Nanobody binding to exodeoxyribonuclease I

This site on exodeoxyribonuclease I from Gammaproteobacteria mixes hydrophobic strand residues with aromatic rings, acidic side chains and stretches of loop backbone. A binder has to cover the nonpolar surface while leaving the polar groups either paired or open to water. All structures and binding outcomes described here come from computation, and none has been measured.

Target sequence: MSDKNKQPTFYIHDYETFGQRPALDRPAQFAGVRTDLDFNIIEEPLVVYCAPADDYLPQPEAVMITGITPQHALANGVNEAEFARQIHQAFNVPGTCILGYNNIRFDDEVSRNIFYRNFL

Starting nanobody: QVQLQESGGGLVQAGGSLRLSCATSTHNFSNYLFAWFRQAPGKEREFVAVLIGSGGSTDYANSVKNRFTISRDNAKNTVYLQMNSLKPEDTAVYYCAAKLPGSRLLDGFGRLNWGQGTQVTVSS

Folding the sequences together gives this model.
Amino acid sequence: MSDKNKQPTFYIHDYETFGQRPALDRPAQFAGVRTDLDFNIIEEPLVVYCAPADDYLPQPEAVMITGITPQHALANGVNEAEFARQIHQAFNVPGTCILGYNNIRFDDEVSRNIFYRNFL
Amino acid sequence: QVQLQESGGGLVQAGGSLRLSCATSTHNFSNYLFAWFRQAPGKEREFVAVLIGSGGSTDYANSVKNRFTISRDNAKNTVYLQMNSLKPEDTAVYYCAAKLPGSRLLDGFGRLNWGQGTQVTVSS
């Protein structure tokens, strides 16, 4: 039986955050692209902002580097629970090989912290 | 345009090792996605290995996992495929491929650029 829904795909992803400490600083944005094994894009990219929590103060250096202001993330983002849910859903598509873009160790740690905080 | 040139192919006995090289023509090497593919006669081209960015991810086809290692040398603008424990089934033309991503994922996800290929033949 050919199971086309289980064909391998790459999911290449990248976070921007409001600081460099994944356990303490909150995410600002996620971008993810799903490709076939020839690296052709096969679905609409996921681009989502995370609204910072009321009790979190973004690191000024991160805002300057990323260009993502907390005001922009509040206006255009979703809460962290919904942010984490969308990412978790993308990562759990059967046959997915998750790849980082520039800093996979940092990005993996960001994922672990938001999944932990949001019971995923 | 990035230009890619593979080298290091040849004839090797089963169980042996070989290292393929892929030299690139670009000065901004660290922002590239690099991949190896292979094609045996009469078969479709298949994915072998991928390396993304300067601190990014690697992954491998199941058939080569734990035997092949993709790596890069930024000083030499070269990507390598270390091939250990070679089997006759690994016989193919091996192609290096690259995409030029930008500094951010969404800025530079373009088409693969391909090298000309290098023959690897594994005798039993």

Numbering runs sequentially along each chain, without an antibody scheme. At the start, binder L33, F37, F47 and V50 surround target F39, CDR2 lies along target L99 to Y101, and CDR3 sets L105 against the strands and R104 against target E16. Each mutant is made from and compared with the incumbent, the best design so far.

F29L/I52V ranks lower than the starting design and is dropped. In CDR2, I52 rests against target I12, L99 and Y101, while F29 in CDR1 has no stable contact. The mutant cannot be placed reliably, so the cost could lie in the shorter valine, an altered CDR1, or both.

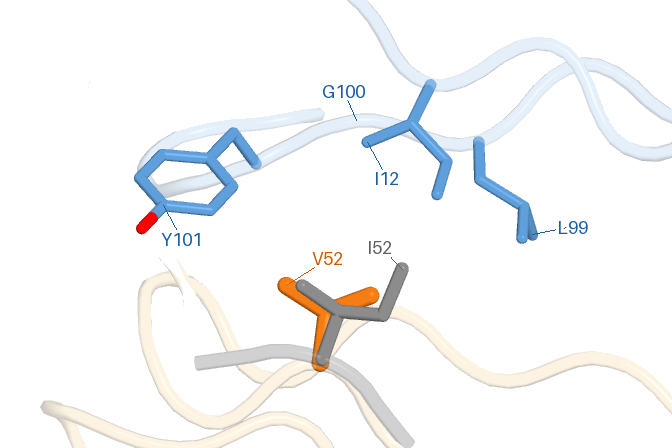
I52V laid onto the earlier pose near target I12, L99 and Y101, with the old side chain gray, the new one orange and target residues blue. Throughout, dashed lines are the polar contacts of just the one model drawn; the discussion ignores those that don't recur across predictions.

L100N/P101L is computed to be favorable and becomes the incumbent. Neither original CDR3 residue holds a contact, nor does N100, but L101 now lies against target Y101. Binder L112 leaves target F39. A leucine covering an aromatic ring is a plausible source of the gain, although this pair does not separate the two changes.

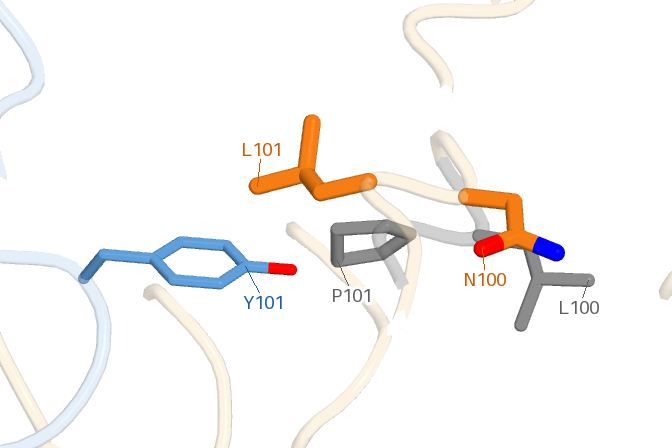
P101L and L100N beside target Y101.

A35D/F109G is predicted to diminish binding sharply and is discarded. A35 in CDR1 grazes target F39, and F109 in CDR3 covers target I12, V33, T35 and I41. No dependable pose emerges. Aspartate would bring charge into a nonpolar cluster and glycine removes a whole ring, so either could be responsible.

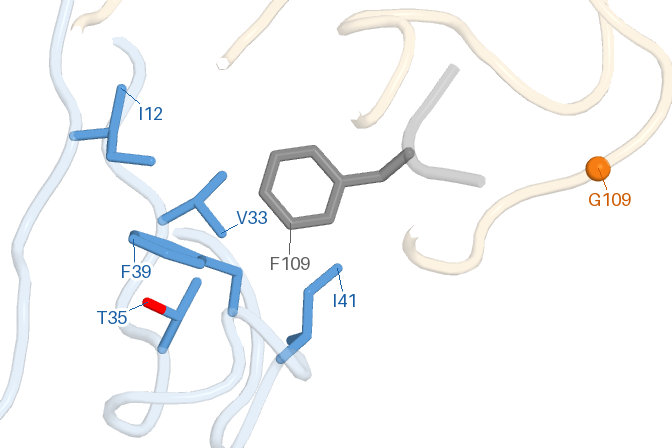
F109G laid onto the earlier pose, with target I12, V33, T35, F39 and I41.

S57L ranks far lower, and serine stays. This CDR2 residue fits against target L99 and G100 and hydrogen-bonds to the G100 backbone. With leucine, the binding mode becomes uncertain, probably because a bulkier side chain with no hydroxyl cannot keep that close polar contact.

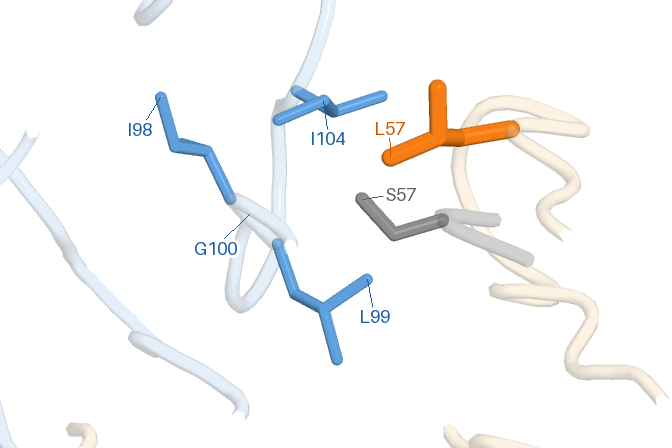
S57L near target I98, L99, G100 and I104.

N28T is expected to help and is carried forward. Neither asparagine nor threonine at this CDR1 position keeps hold of the target, so the contacts do not explain the gain.

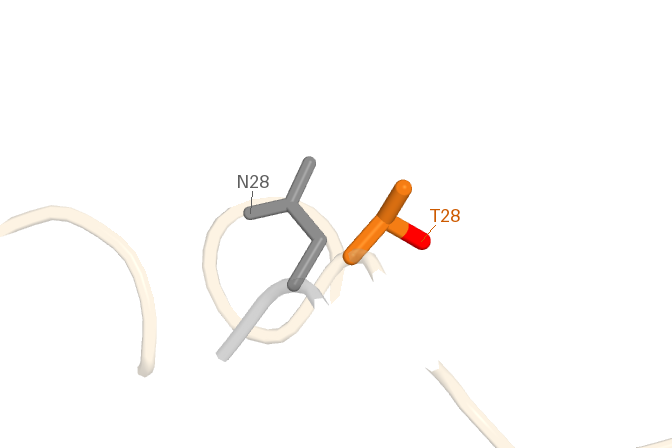
N28T, with no target residue close enough to draw.

S57L/L101F is computed to be strongly unfavorable and is not kept. It replaces both the serine bonded to the target G100 backbone and the leucine on target Y101, and yields no trustworthy complex. Since S57L is already very costly alone, little can be learned about phenylalanine at binder position 101.

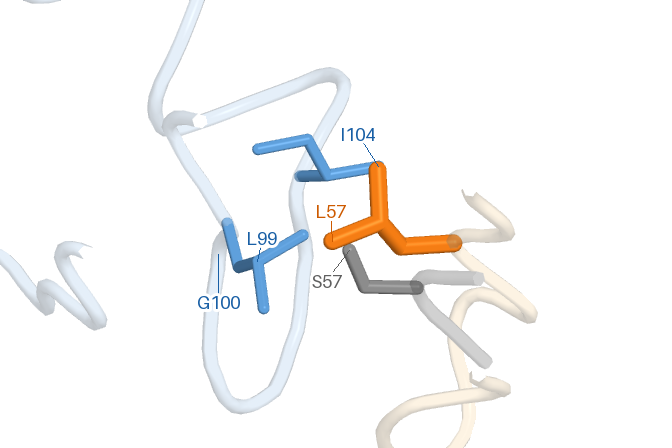
S57L beside target L99, G100 and I104.

G55L/S57K ranks far below the incumbent. G55 in CDR2 only skims target Y101 to N103, whereas L55 reaches target N103, I104 and R105. K57 touches target L99 but gives up the bond to G100. Elsewhere, binder L101 gains a backbone hydrogen bond to target Y101, and binder K99 stops packing against target F39. The added contacts apparently cannot compensate for losing the serine bond, the glycine's flexibility, or both.

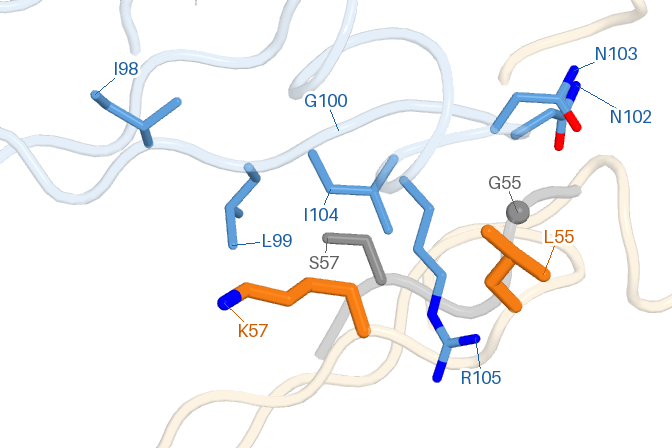
G55L and S57K along target I98 to G100 and N102 to R105.

L101P is expected to hurt greatly, so leucine remains. Restoring the original proline removes the side chain that lies on target Y101 and leaves the pose unresolved. This single change shows that leucine matters in the present background, perhaps through its packing, perhaps because proline constrains the CDR3 backbone.

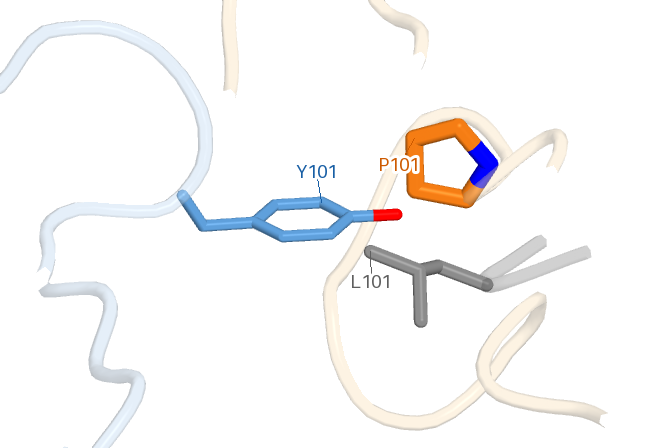
L101P next to target Y101.

D59F/S103W is computed to be unfavorable and is set aside. F59 in CDR2 keeps the aspartate's contacts with target F10 and C97 and adds L99, while W103 in CDR3, like the serine, hardly reaches target Y101. Binder S30 and S57 gain backbone hydrogen bonds to target Y101 and G100, respectively, but binder L105 loses target V33. That loss, or a large ring left with little to cover, may outweigh the gains.

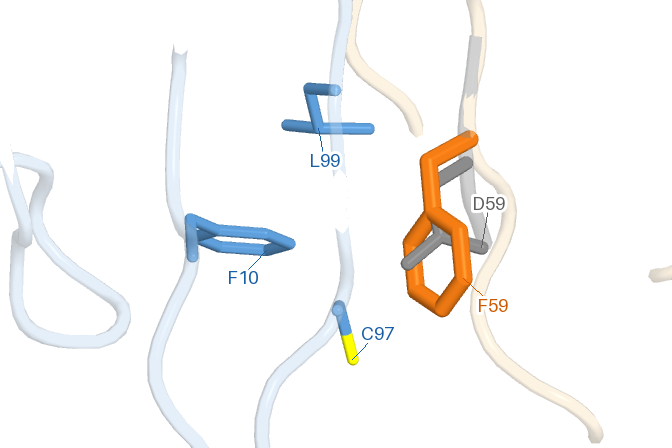
D59F with target F10, C97 and L99.

I52S is predicted to diminish binding severely and is rejected. Isoleucine spans target L99 and Y101, and the serine mutant has no reliable placement. A small hydroxyl side chain is presumably a poor cover for these largely nonpolar neighbors.

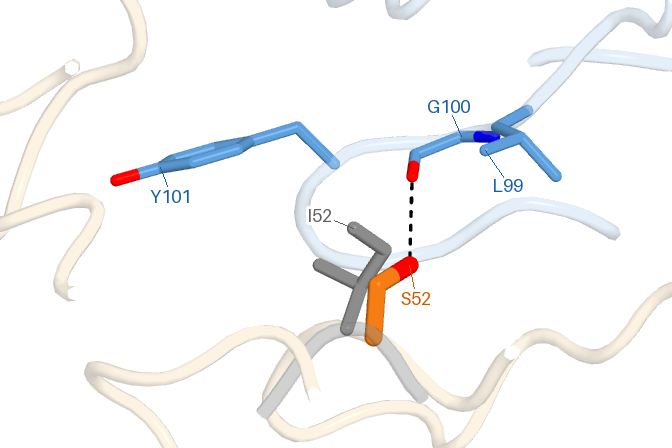
I52S near target L99, G100 and Y101.

I52V/R111E ranks higher, and both changes enter the incumbent. Valine preserves the contacts with target L99 and Y101, and binder A35 now settles against target F39. Position 111 in CDR3 has no lasting contact with either charge. Valine thus seems to supply enough hydrocarbon where serine does not, though the gain cannot be assigned to either change.

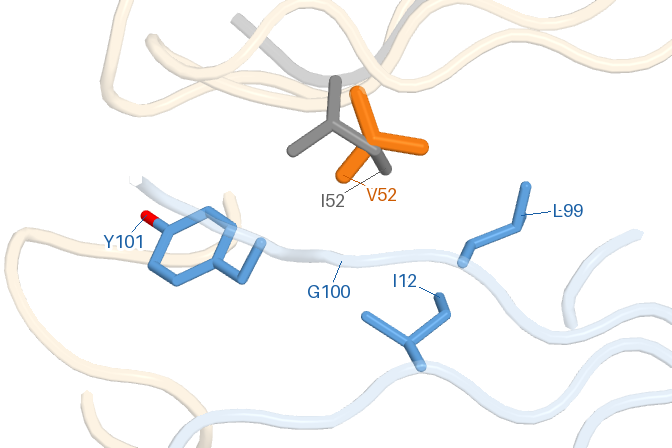
I52V among target I12, L99, G100 and Y101.

F29L/S30G/F109L is predicted to boost binding, and all three changes are kept. In CDR1, position 29 still makes no stable contact and position 30 still only brushes target Y101. L109 gives up the phenylalanine's contacts with target I12, V33, T35 and I41. However, binder N31 and S54 gain backbone hydrogen bonds to target Y101, and binder R45 regains its starting salt bridge with target D38. The loops may be settling into a better fit, with no single change identifiable as the cause. F29L and I52V, unfavorable together earlier, now coexist, which suggests that their effect depends on the surrounding sequence.

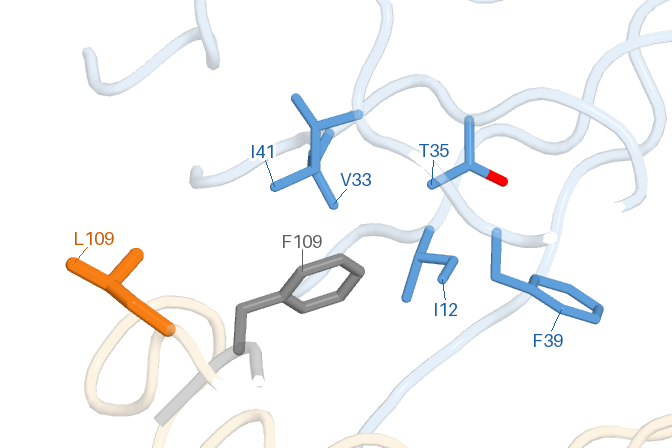
F109L with target I12, V33, T35, F39 and I41.

G30W/L105I is computed to be highly unfavorable and is dropped. W30 finds no steady partner. In CDR3, L105 nestles among target I12, H13, D14, A31, V33 and Y101, and isoleucine retains all but D14. Binder L109 picks up target I41, but binder N31 and R104 lose their hydrogen bonds to target Y101 and T66, and binder L106 leaves target V33. Either the bulky tryptophan or isoleucine's branching near the backbone could be displacing the loops.

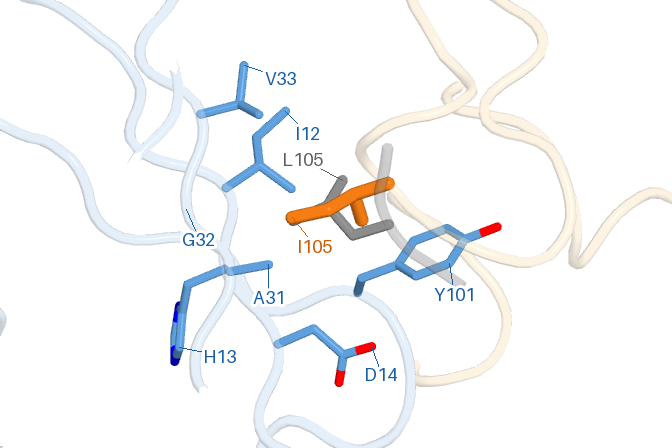
L105I amid target I12, H13, D14, A31, V33 and Y101.

Y32F/A35T ranks lower, leaving the incumbent in place. Removing the hydroxyl at CDR1 position 32 ends a glancing contact with target Y101, while T35 meets target F39 as alanine does. Threonine may be too polar or large beside that ring, but these small differences offer no clear explanation.

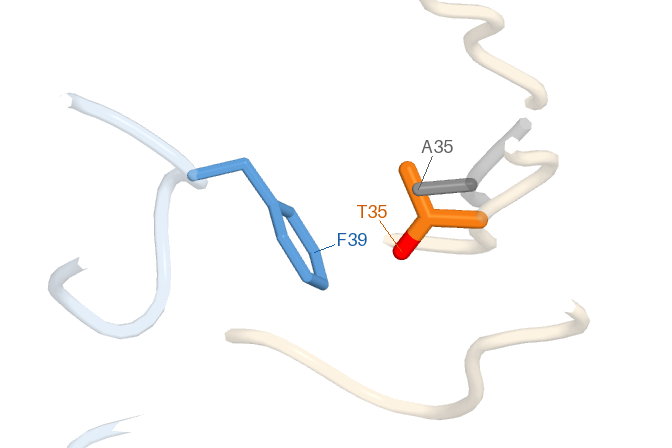
A35T beside target F39.

S57N/K99Q is expected to hurt and is not adopted. Asparagine keeps the hydrogen bond to the target G100 backbone while trading target L99 for I104. In CDR3, glutamine loses the lysine's bond to the target F39 backbone. Keeping the G100 bond may be why the setback is milder than in mutants with leucine or lysine at 57, although the accompanying changes differ.

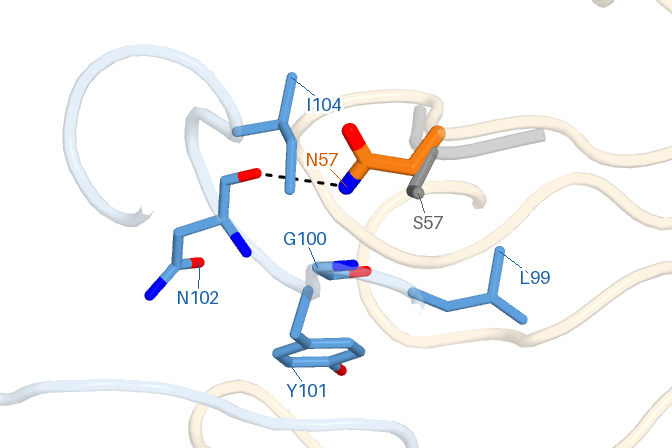
S57N near target L99, G100 and I104.

D59T/G102A/L105R ranks much lower and is discarded. Binder R105 forms a salt bridge with target E16 and a hydrogen bond to Q29, abandoning the leucine's pocket. A102 in CDR3 loses the glycine's backbone bond to target Y101, and T59 adds target L99 to F10 and C97. Among other shifts, binder L101 gains a backbone bond to target Y101 as binder N31 loses one, and binder A35 and V50 leave target F39 and F10, respectively. The new polar pairs probably do not repay the lost packing, though the other changes may share the blame.

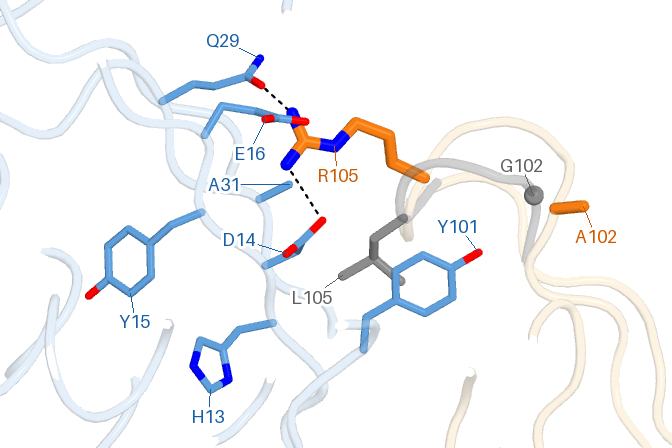
L105R and G102A with target H13, D14, E16, Q29, A31 and Y101.

K99P/L105V is predicted to diminish binding greatly, and the incumbent stands. Proline loses the lysine's bond to the target F39 backbone. Valine stays in the pocket and adds a backbone bond to target D14, but no longer reaches H13. Binder R104 and L106 gain contacts, while binder N31 and S54 lose their bonds to target Y101 and binder F47 leaves target F39. A stiffer CDR3 base or a shorter pocket residue could be shifting the whole interface.

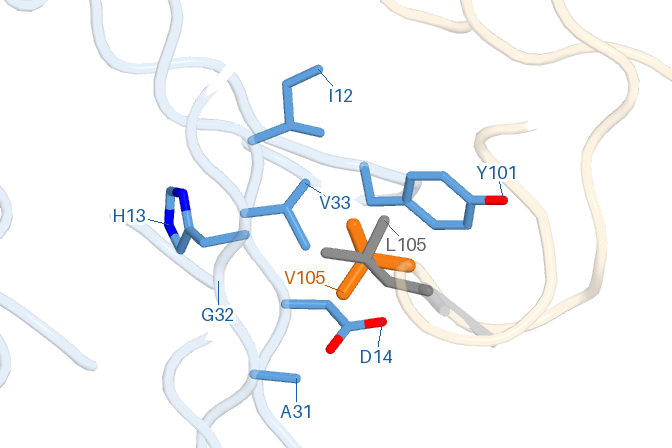
L105V among target I12, H13, D14, A31, V33 and Y101.

Y32M/G56I is computed to be very unfavorable and is not retained. Both original residues lightly touch target Y101. M32 holds no contact, while I56 in CDR2 reaches target I104 and R105. Binder V50, S57 and R104 add contacts, but binder N31 and S54 lose their bonds to target Y101, and S54 also loses target N102. Bulk at 56 may pry CDR2 from that loop, though the methionine could contribute.

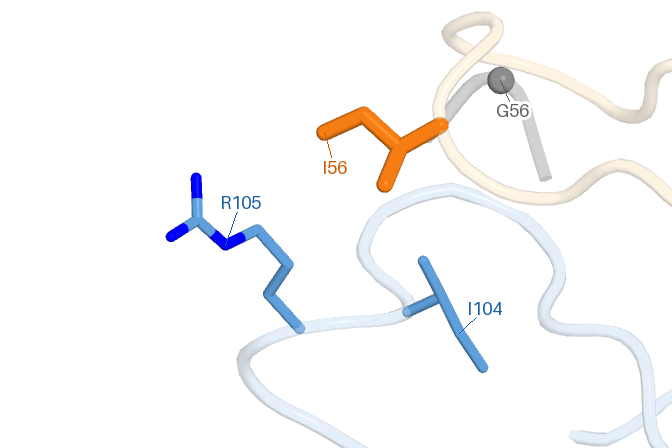
G56I beside target I104 and R105.

The best design overall carries N28T/F29L/S30G/I52V/L100N/P101L/F109L/R111E. It ranks far higher than the start, and its interface is predicted with confidence.

Final nanobody: QVQLQESGGGLVQAGGSLRLSCATSTHTLGNYLFAWFRQAPGKEREFVAVLVGSGGSTDYANSVKNRFTISRDNAKNTVYLQMNSLKPEDTAVYYCAAKNLGSRLLDGLGELNWGQGTQVTVSS

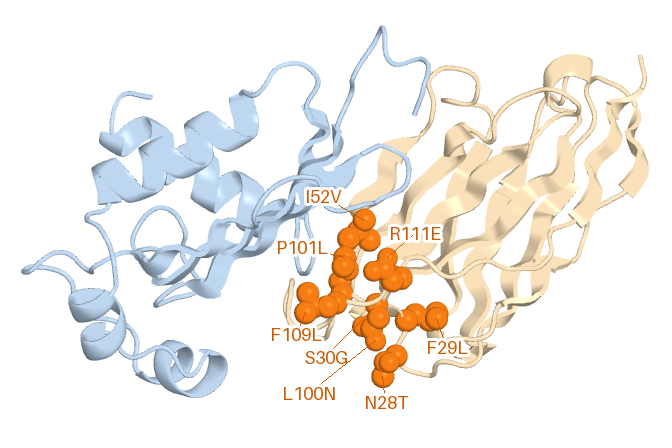
The whole final complex, with the target pale blue, the binder pale orange and side chains that differ from the start as orange spheres.

The predictions favor a binder that combines snug nonpolar packing with hydrogen bonds to the target's loops. Around target F39, that means binder L33, F37, F47, V50 and a small A35, with K99 bonding to the target backbone and R45 pairing with target D38. Over the strands, they favor leucine at binder 105, flanked by L106 and by R104 paired with target E16. Mutants with isoleucine, valine or arginine at 105 all rank far lower, though each carries other changes.

Along target L99 to N102, the clearest preferences are for an aliphatic residue at binder 52, leucine over proline at 101, and a small hydrogen-bonding serine at 57. The favored design also keeps glycine at binder 55, 56 and 102, and surrounds target Y101 with backbone hydrogen bonds from binder N31, S54, G55 and G102. The predictions argue against serine at binder 52, bulky residues at 55 to 57, and, less certainly, polar residues at 35. Extra contacts are no assurance of a higher rank, particularly when existing hydrogen bonds are lost along the way.